User: An arginine on a loop, beside a patch of hydrophobic side chains, stands out at this site on the YcgL domain-containing protein ECA2367. The binder is a nanobody, numbered sequentially along its chain rather than by an antibody scheme.

The target sequence is: MFCVIYRSVKRDQTYLYVEKKDDFSRVPEELMKSFGAPQLAMVLPLNGRKKLANADIEKVKLALQEQGFYLQVPPPVESLLTTPV

The starting design is: QVQLVESGGGSVQAGGSLRLSCAASGNIRLLDNMGWFRQGPGKEREGVASIRISDGSTYYTDSVKGRFTISQDNAKNTIYLQMNSLKPEDTAMYFCAGSTVNLYYSLEAVFYFYWGRGTQVTVSS

Here is the predicted structure of the unmutated complex.
């Protein structure tokens, strides 16, 4: 099993994973509009023991199988936490 | 496959309270976030509250802060929306939604991929 990873031009550090190159048929239309023109970033084999940055590989496999895509967004920055000076 | 079923809607006078429930079933391991959205007559759907399943962190739209509380019972795979001090402008169809995205502070409907059928809340003056 492998996935094809696309980067968003509209949303920083946002990545869309699908099973087949250029096949977005299982991705909601509104998500594709928000994501923008997908830019190919990588093709990644998921078989074997491979770590993914900021993603659980088993959850990625389950999402690709069950919903046909996986969406990765950045974690929040520390400045979103209100701290008195 | 994830299925979401809302309950607890109804009619109430302004100032009253209601508690909504949403039970999740199926491949619930897919869900990183759940939330409540609402759509009033002739209006666009808006996010109300969200919760991260992993740590229970919550986020609310400004118009409900201090009045509504989202919570979870992971043993029952259920989230709740406690709605207090209800106003006529809270009248809407309320939808439970689920996301496979690890969301932090987002009420954007585009990130929610699983939706319940909705439960009607009507607040009369």

How do they fit together?

Reply: All structures and outcomes here are computed predictions, so real binding may differ. That arginine is the target's R11. The binder's CDR3 reaches it, along with the target's L31, Q67, F69, L71, V73, P75 and P76. CDR1 lies against the target helix bearing K59, L62, A63 and E66.

User: Is the substitution F to W at position 111 predicted to compromise recognition of the target?

Reply: Yes, predicted recognition suffers. In CDR3, F111 rests against the target's R11, L71 and V73. With tryptophan, the complex has no reliable pose, which suggests the larger ring does not fit there. Phenylalanine stays.

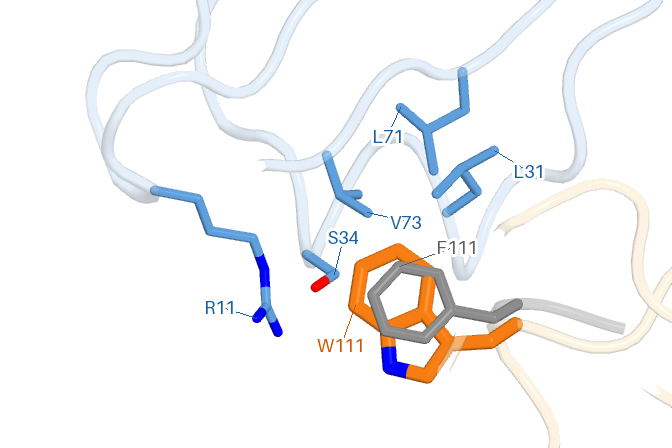
F to W at position 111 near target R11, L31, S34, L71 and V73, with the old side chain gray, the new one orange and target residues blue. Throughout, dashed lines are the polar contacts of just the one model drawn; only those that persist from model to model count as bonds in the text.

User: Is it correct that D to S at position 32 outperforms the best design so far?

Reply: Correct, its predicted binding is better. This CDR1 residue trades a salt bridge with the target's K59 for a hydrogen bond to the same lysine, and the binder's Y114 gains packing against target Q67. A small neutral side chain may cost less to desolvate than a carboxylate. S32 carries forward.

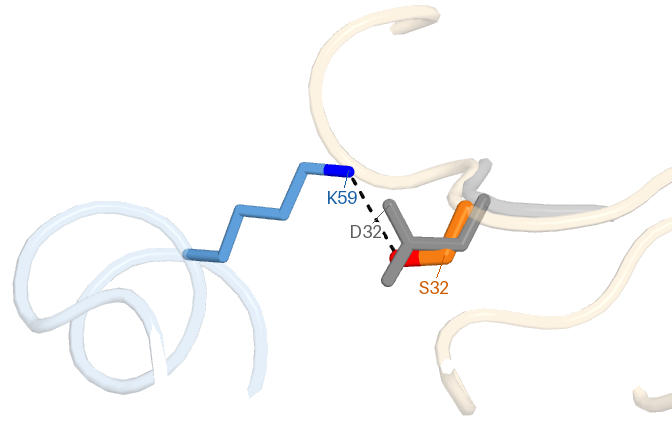
D to S at position 32, with target K59.

User: Can Y to R at position 105 out-bind the best design so far?

Reply: Yes, in the predictions it can. The CDR3 tyrosine only grazes the target's P76, whereas arginine lies against it, and the binder's Y114 gives up its new packing on Q67. These small shifts do not clearly explain the gain. R105 carries forward.

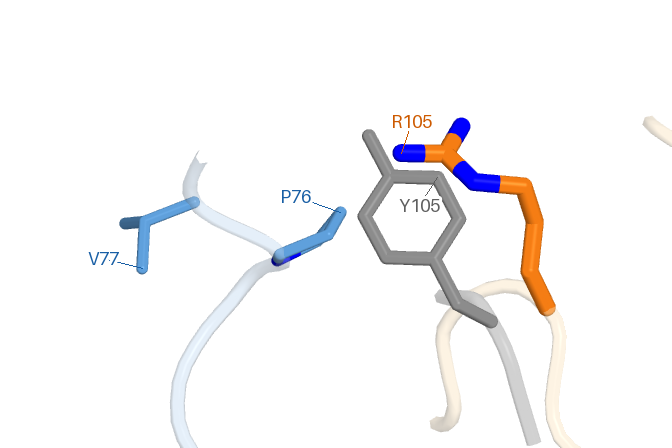
Y to R at position 105, with target P76 and V77.

User: Does F to S at position 113 show enhanced predicted affinity?

Reply: No, predicted affinity is greatly diminished. F113, in CDR3, covers the target's L31 and F69. Serine leaves both and forms a hydrogen bond to target Q67, apparently a poor exchange for burying hydrophobic surface. F113 stays.

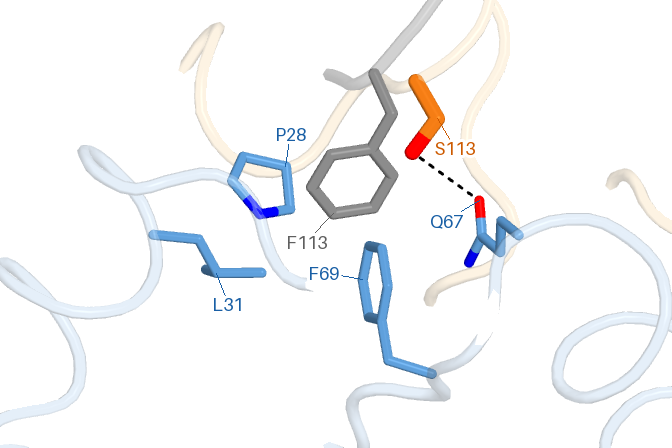
F to S at position 113, with target P28, L31, Q67 and F69.

User: Explain what T to S at position 100 does to binding.

Reply: It leaves predicted binding about the same. Both CDR3 side chains hydrogen-bond to the target's Q67. Serine lacks threonine's methyl group and loses the packing there, while the binder's Y114 picks some up. The hydroxyl seems the more useful part. The design keeps T100.

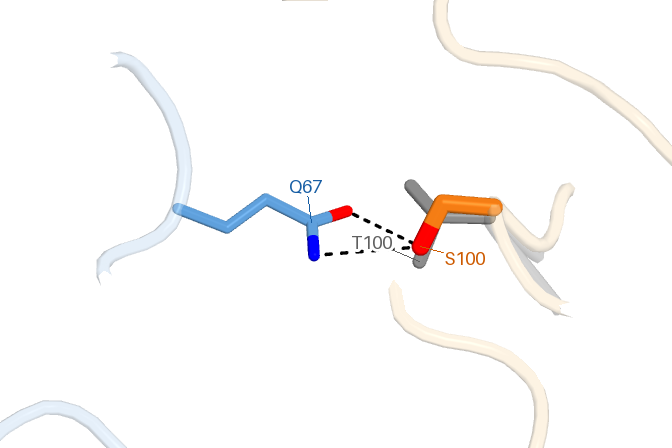
T to S at position 100, with target Q67.

User: Describe how the variant with F to Q at position 111 binds, compared with the best design so far.

Reply: It is predicted to bind far more weakly. F111 by now touches the target's L31 as well as R11, L71 and V73, and glutamine yields no dependable pose. A polar amide probably suits this greasy pocket badly. With tryptophan also losing, both size and chemistry appear to matter, and F111 remains.

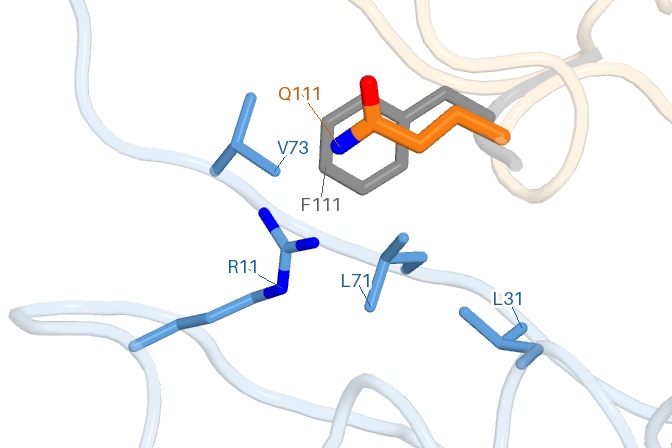
F to Q at position 111, with target R11, L31, L71 and V73.

User: Does V to G at position 110 compromise recognition?

Reply: Yes, predicted recognition is severely compromised. V110 sits against the target's helical E30 and L31, and with glycine the binder cannot be placed with confidence. Removing the side chain likely both sacrifices that packing and loosens CDR3. Valine stays.

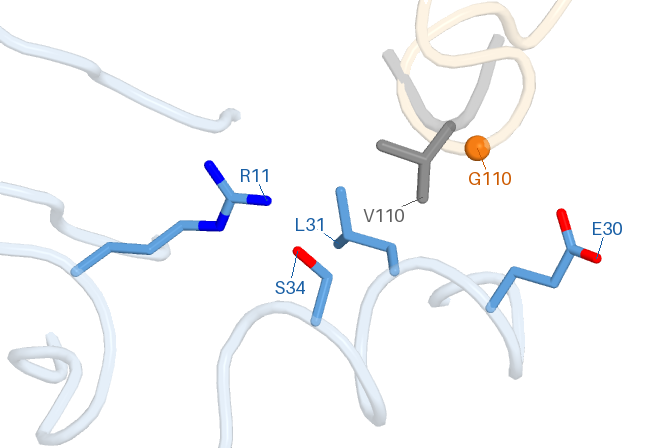
V to G at position 110, with target R11, E30, L31 and S34.

User: Is it correct that F to W at position 113 outperforms the best design so far?

Reply: Incorrect, it is predicted to underperform by a wide margin. Tryptophan keeps the target's F69 and adds packing and a hydrogen bond with Q67, but loses target L31. The binder's N27 also loses its packing on target L62. Like serine, it swaps L31 for Q67, suggesting that the leucine is the more valuable partner. F113 remains.

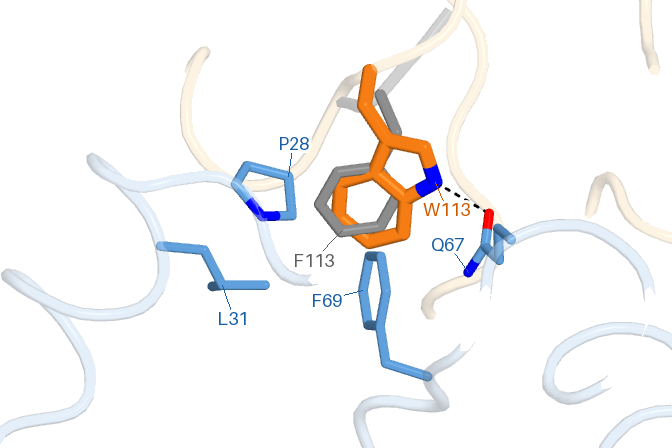
F to W at position 113, with target P28, L31, Q67 and F69.

User: Can E to Y at position 108 out-bind the best design so far?

Reply: No, it falls far short in the predictions. E108, in CDR3, forms a salt bridge with the target's R11, while tyrosine finds no lasting partner. The binder's R105 also lets go of target P76, and its F111 of target V73, so the charge pair may hold the surrounding loop in place. E108 stays.

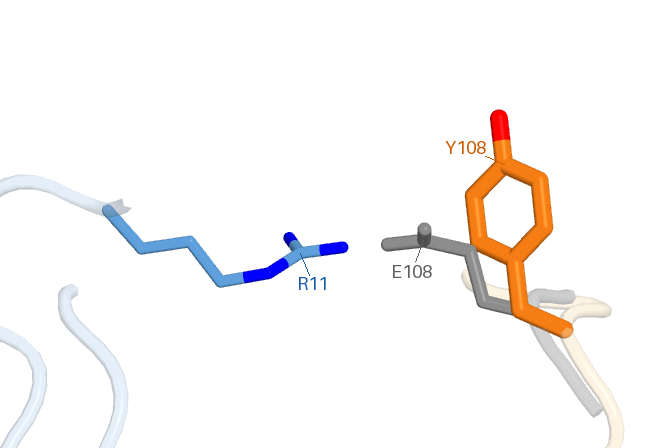
E to Y at position 108, with target R11.

User: Does N to I at position 27 show enhanced affinity?

Reply: Yes, predicted affinity is enhanced. In CDR1, asparagine touches the target's L62 and hydrogen-bonds to E66. Isoleucine gives up that bond and nestles against both residues, while the binder's framework Q1 gains packing on E66 and a hydrogen bond to its backbone. The leucine and the glutamate's carbon stem plausibly suit a nonpolar neighbor. I27 carries forward.

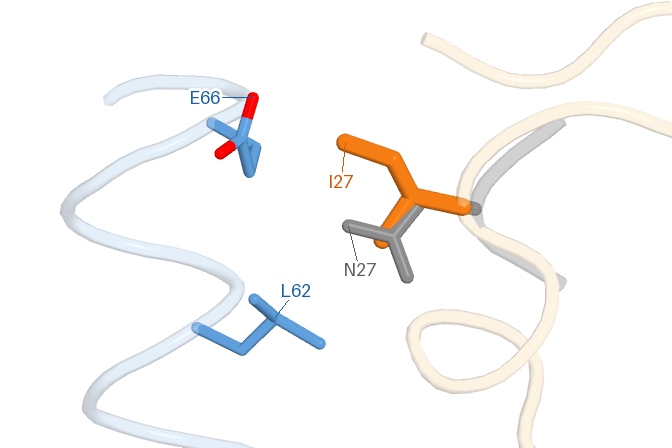
N to I at position 27, with target L62 and E66.

User: Explain what R to Q at position 29 does to binding.

Reply: Predicted binding is essentially unchanged. The CDR1 arginine leans on the target's L62, whereas glutamine only brushes K59 and L62. Neither that packing nor the positive charge seems to contribute much. The design keeps R29.

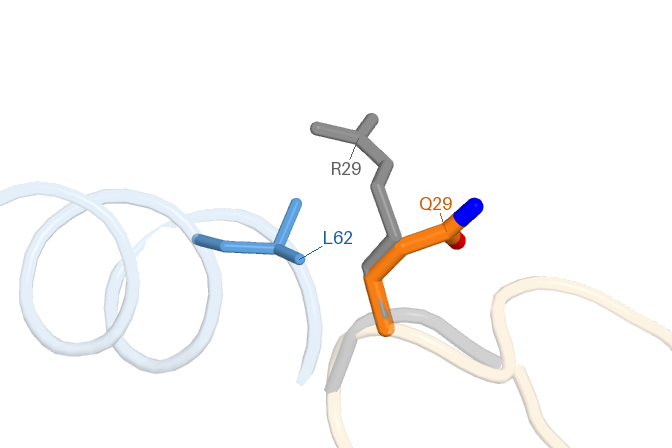
R to Q at position 29, with target L62.

User: Describe how the variant with T to P at position 100 binds, compared with the best design so far.

Reply: It is expected to bind much more weakly. Proline loses the hydrogen bond to the target's Q67 and just skims K59, Q67 and Y70, and the binder's Q1 loses its packing on target E66. Since serine is tolerated, the missing hydroxyl is a likely cause, though proline may also distort the backbone. T100 stays.

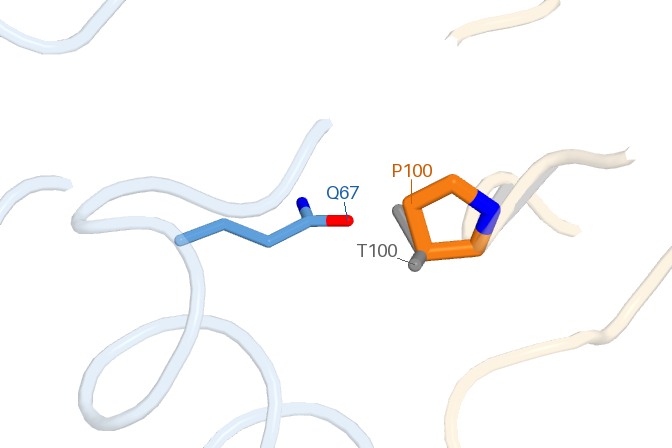
T to P at position 100, with target Q67.

User: Does R to K at position 105 compromise recognition?

Reply: No, predicted recognition is about the same. In the best design so far, R105 now forms a salt bridge with the target's E78. Lysine keeps the charge but makes no persistent contact, so that bridge appears to add little. R105 is retained.

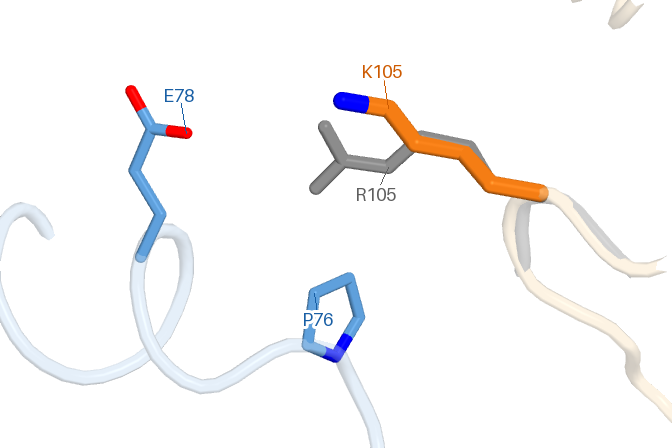
R to K at position 105, with target P76 and E78.

User: Is it correct that Y to V at position 104 outperforms the best design so far?

Reply: Incorrect, it underperforms in the predictions. Y104, in CDR3, lies along the target's P74, P75 and P76, while valine reaches only P76. Aromatic faces stack well on proline rings, and a short branched side chain probably covers too little of them. Y104 stays.

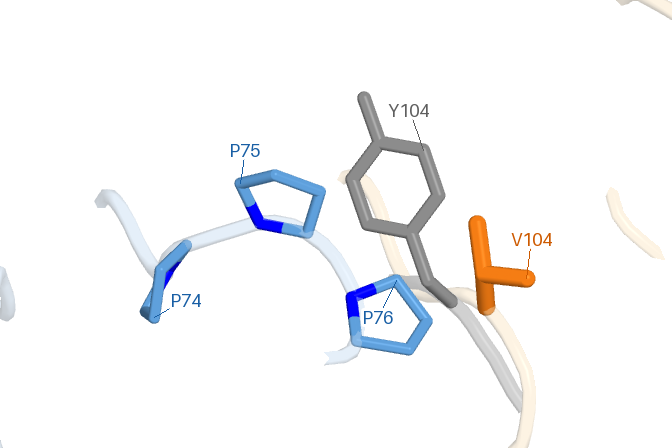
Y to V at position 104, with target P74, P75 and P76.

User: Can R to G at position 105 out-bind the best design so far?

Reply: No, the prediction is roughly a tie. Glycine loses the salt bridge to the target's E78 and holds no steady contact. With lysine and glycine both matching arginine, the earlier gain here may owe more to removing tyrosine than to adding a charge. The design keeps R105.

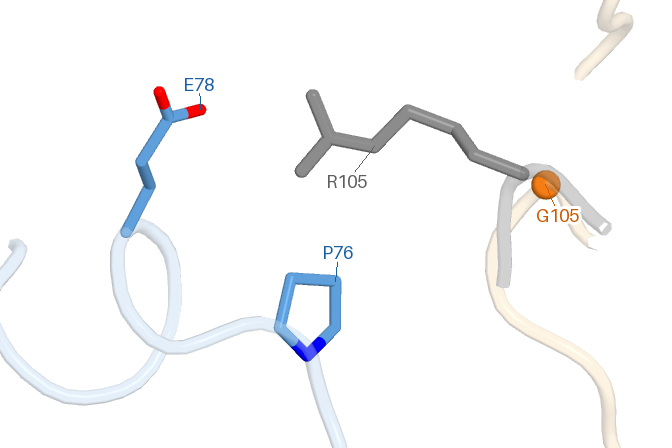
R to G at position 105, with target P76 and E78.

User: Does Y to P at position 104 show enhanced affinity?

Reply: No, predicted affinity is diminished. Like valine, proline holds on to the target's P76 but loses P74 and P75. Its compact ring seems unable to span the stretch that tyrosine covers. Y104 remains.

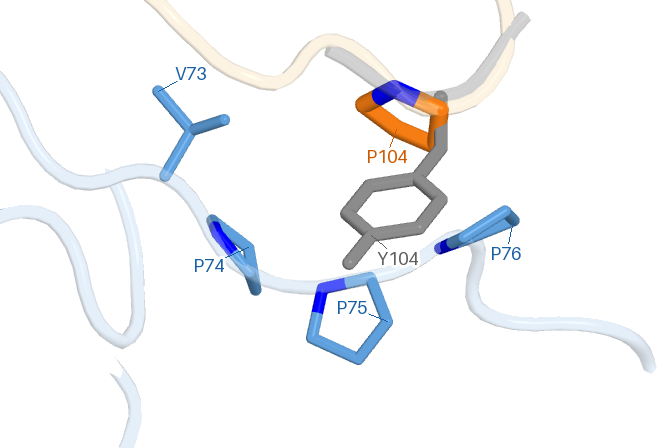
Y to P at position 104, with target V73, P74, P75 and P76.

User: Explain what Y to F at position 104 does to binding.

Reply: It makes little difference to predicted binding. Phenylalanine lies along the target's P74, P75 and P76 just as tyrosine does. This points to the aromatic ring as the working part and the hydroxyl as optional. The design keeps Y104.

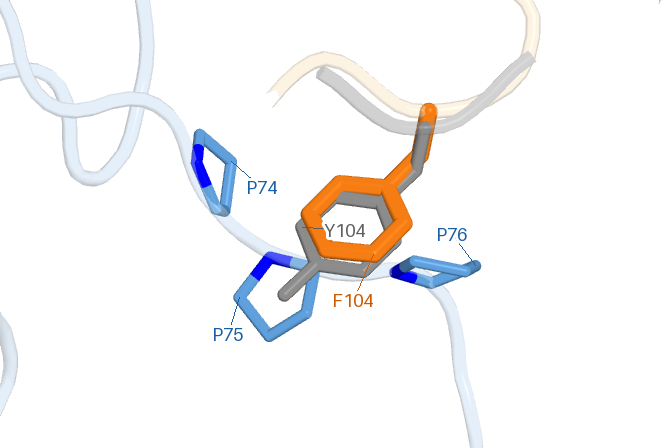
Y to F at position 104, with target P74, P75 and P76.

User: Describe how the variant with F to L at position 113 binds, compared with the best design so far.

Reply: It is predicted to bind more weakly, though the drop is smaller than with serine or tryptophan. Leucine preserves the contact with the target's F69 but misses L31. Every replacement tried here loses that target leucine, which suggests phenylalanine has the right shape to bridge both. F113 stays.

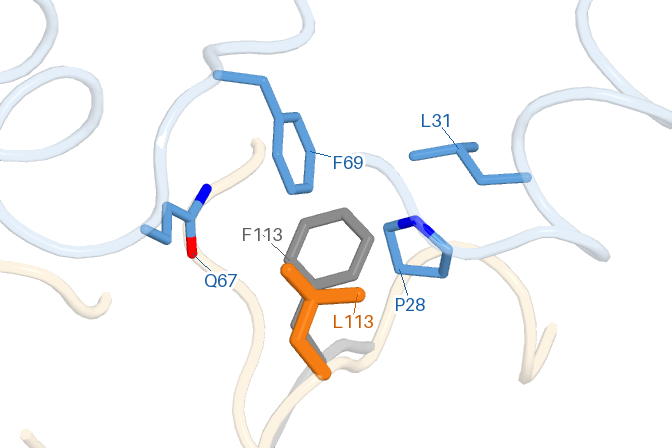
F to L at position 113, with target P28, L31, Q67 and F69.

User: Does V to L at position 101 compromise recognition?

Reply: Yes, predicted recognition is badly compromised. V101, in CDR3, fits against the target's L71 and V73, and leucine leaves the complex without a trustworthy pose. Both side chains are hydrophobic, so the extra length or different branching is the likely problem. V101 stays.

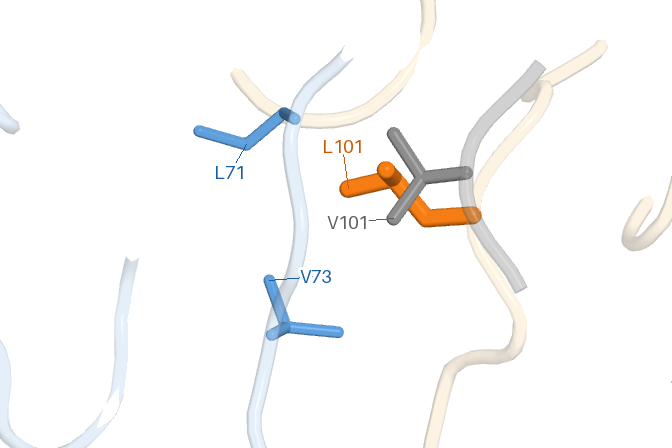
V to L at position 101, with target L71 and V73.

User: Which design is best overall?

Reply: The one combining D to S at position 32, Y to R at position 105 and N to I at position 27. It is predicted to bind far better than the starting design, and its interface is modelled with confidence.

Its sequence is: QVQLVESGGGSVQAGGSLRLSCAASGIIRLLSNMGWFRQGPGKEREGVASIRISDGSTYYTDSVKGRFTISQDNAKNTIYLQMNSLKPEDTAMYFCAGSTVNLYRSLEAVFYFYWGRGTQVTVSS

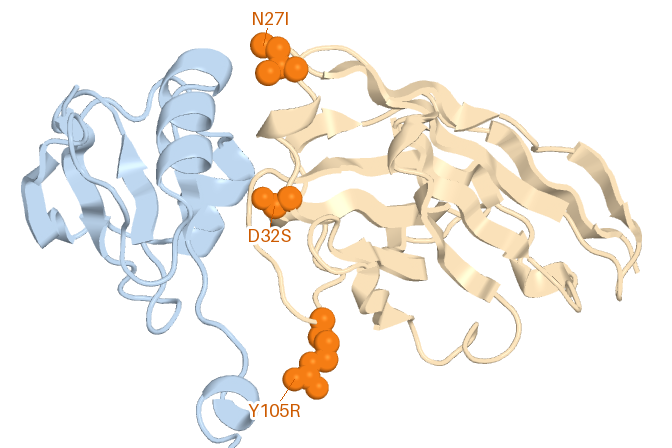
The final complex, with the target pale blue, the binder pale orange and the side chains that differ from the start as orange spheres.

User: What does this target want from a binder?

Reply: The predictions favor a closely fitted hydrophobic CDR3: valine at 101 against the target's L71 and V73, valine at 110 against E30 and L31, phenylalanine at 111 among R11, L31, L71 and V73, and phenylalanine at 113 across L31 and F69. Position 104 does best with tyrosine or phenylalanine along the target's prolines.

Among polar contacts, they favor glutamate at 108 for the target's R11 and a small hydroxyl side chain at 100 for Q67. In CDR1, they prefer isoleucine at 27 against the target's L62 and E66, and serine over aspartate at 32 beside K59. Binder positions 29 and 105 look more permissive, although arginine beats tyrosine at 105.

They argue against extra bulk at 101, 111 or 113, polar replacements for either phenylalanine, smaller nonaromatic side chains at 104 or 113, glycine at 110, proline at 100, and giving up the charge pair with the target's R11.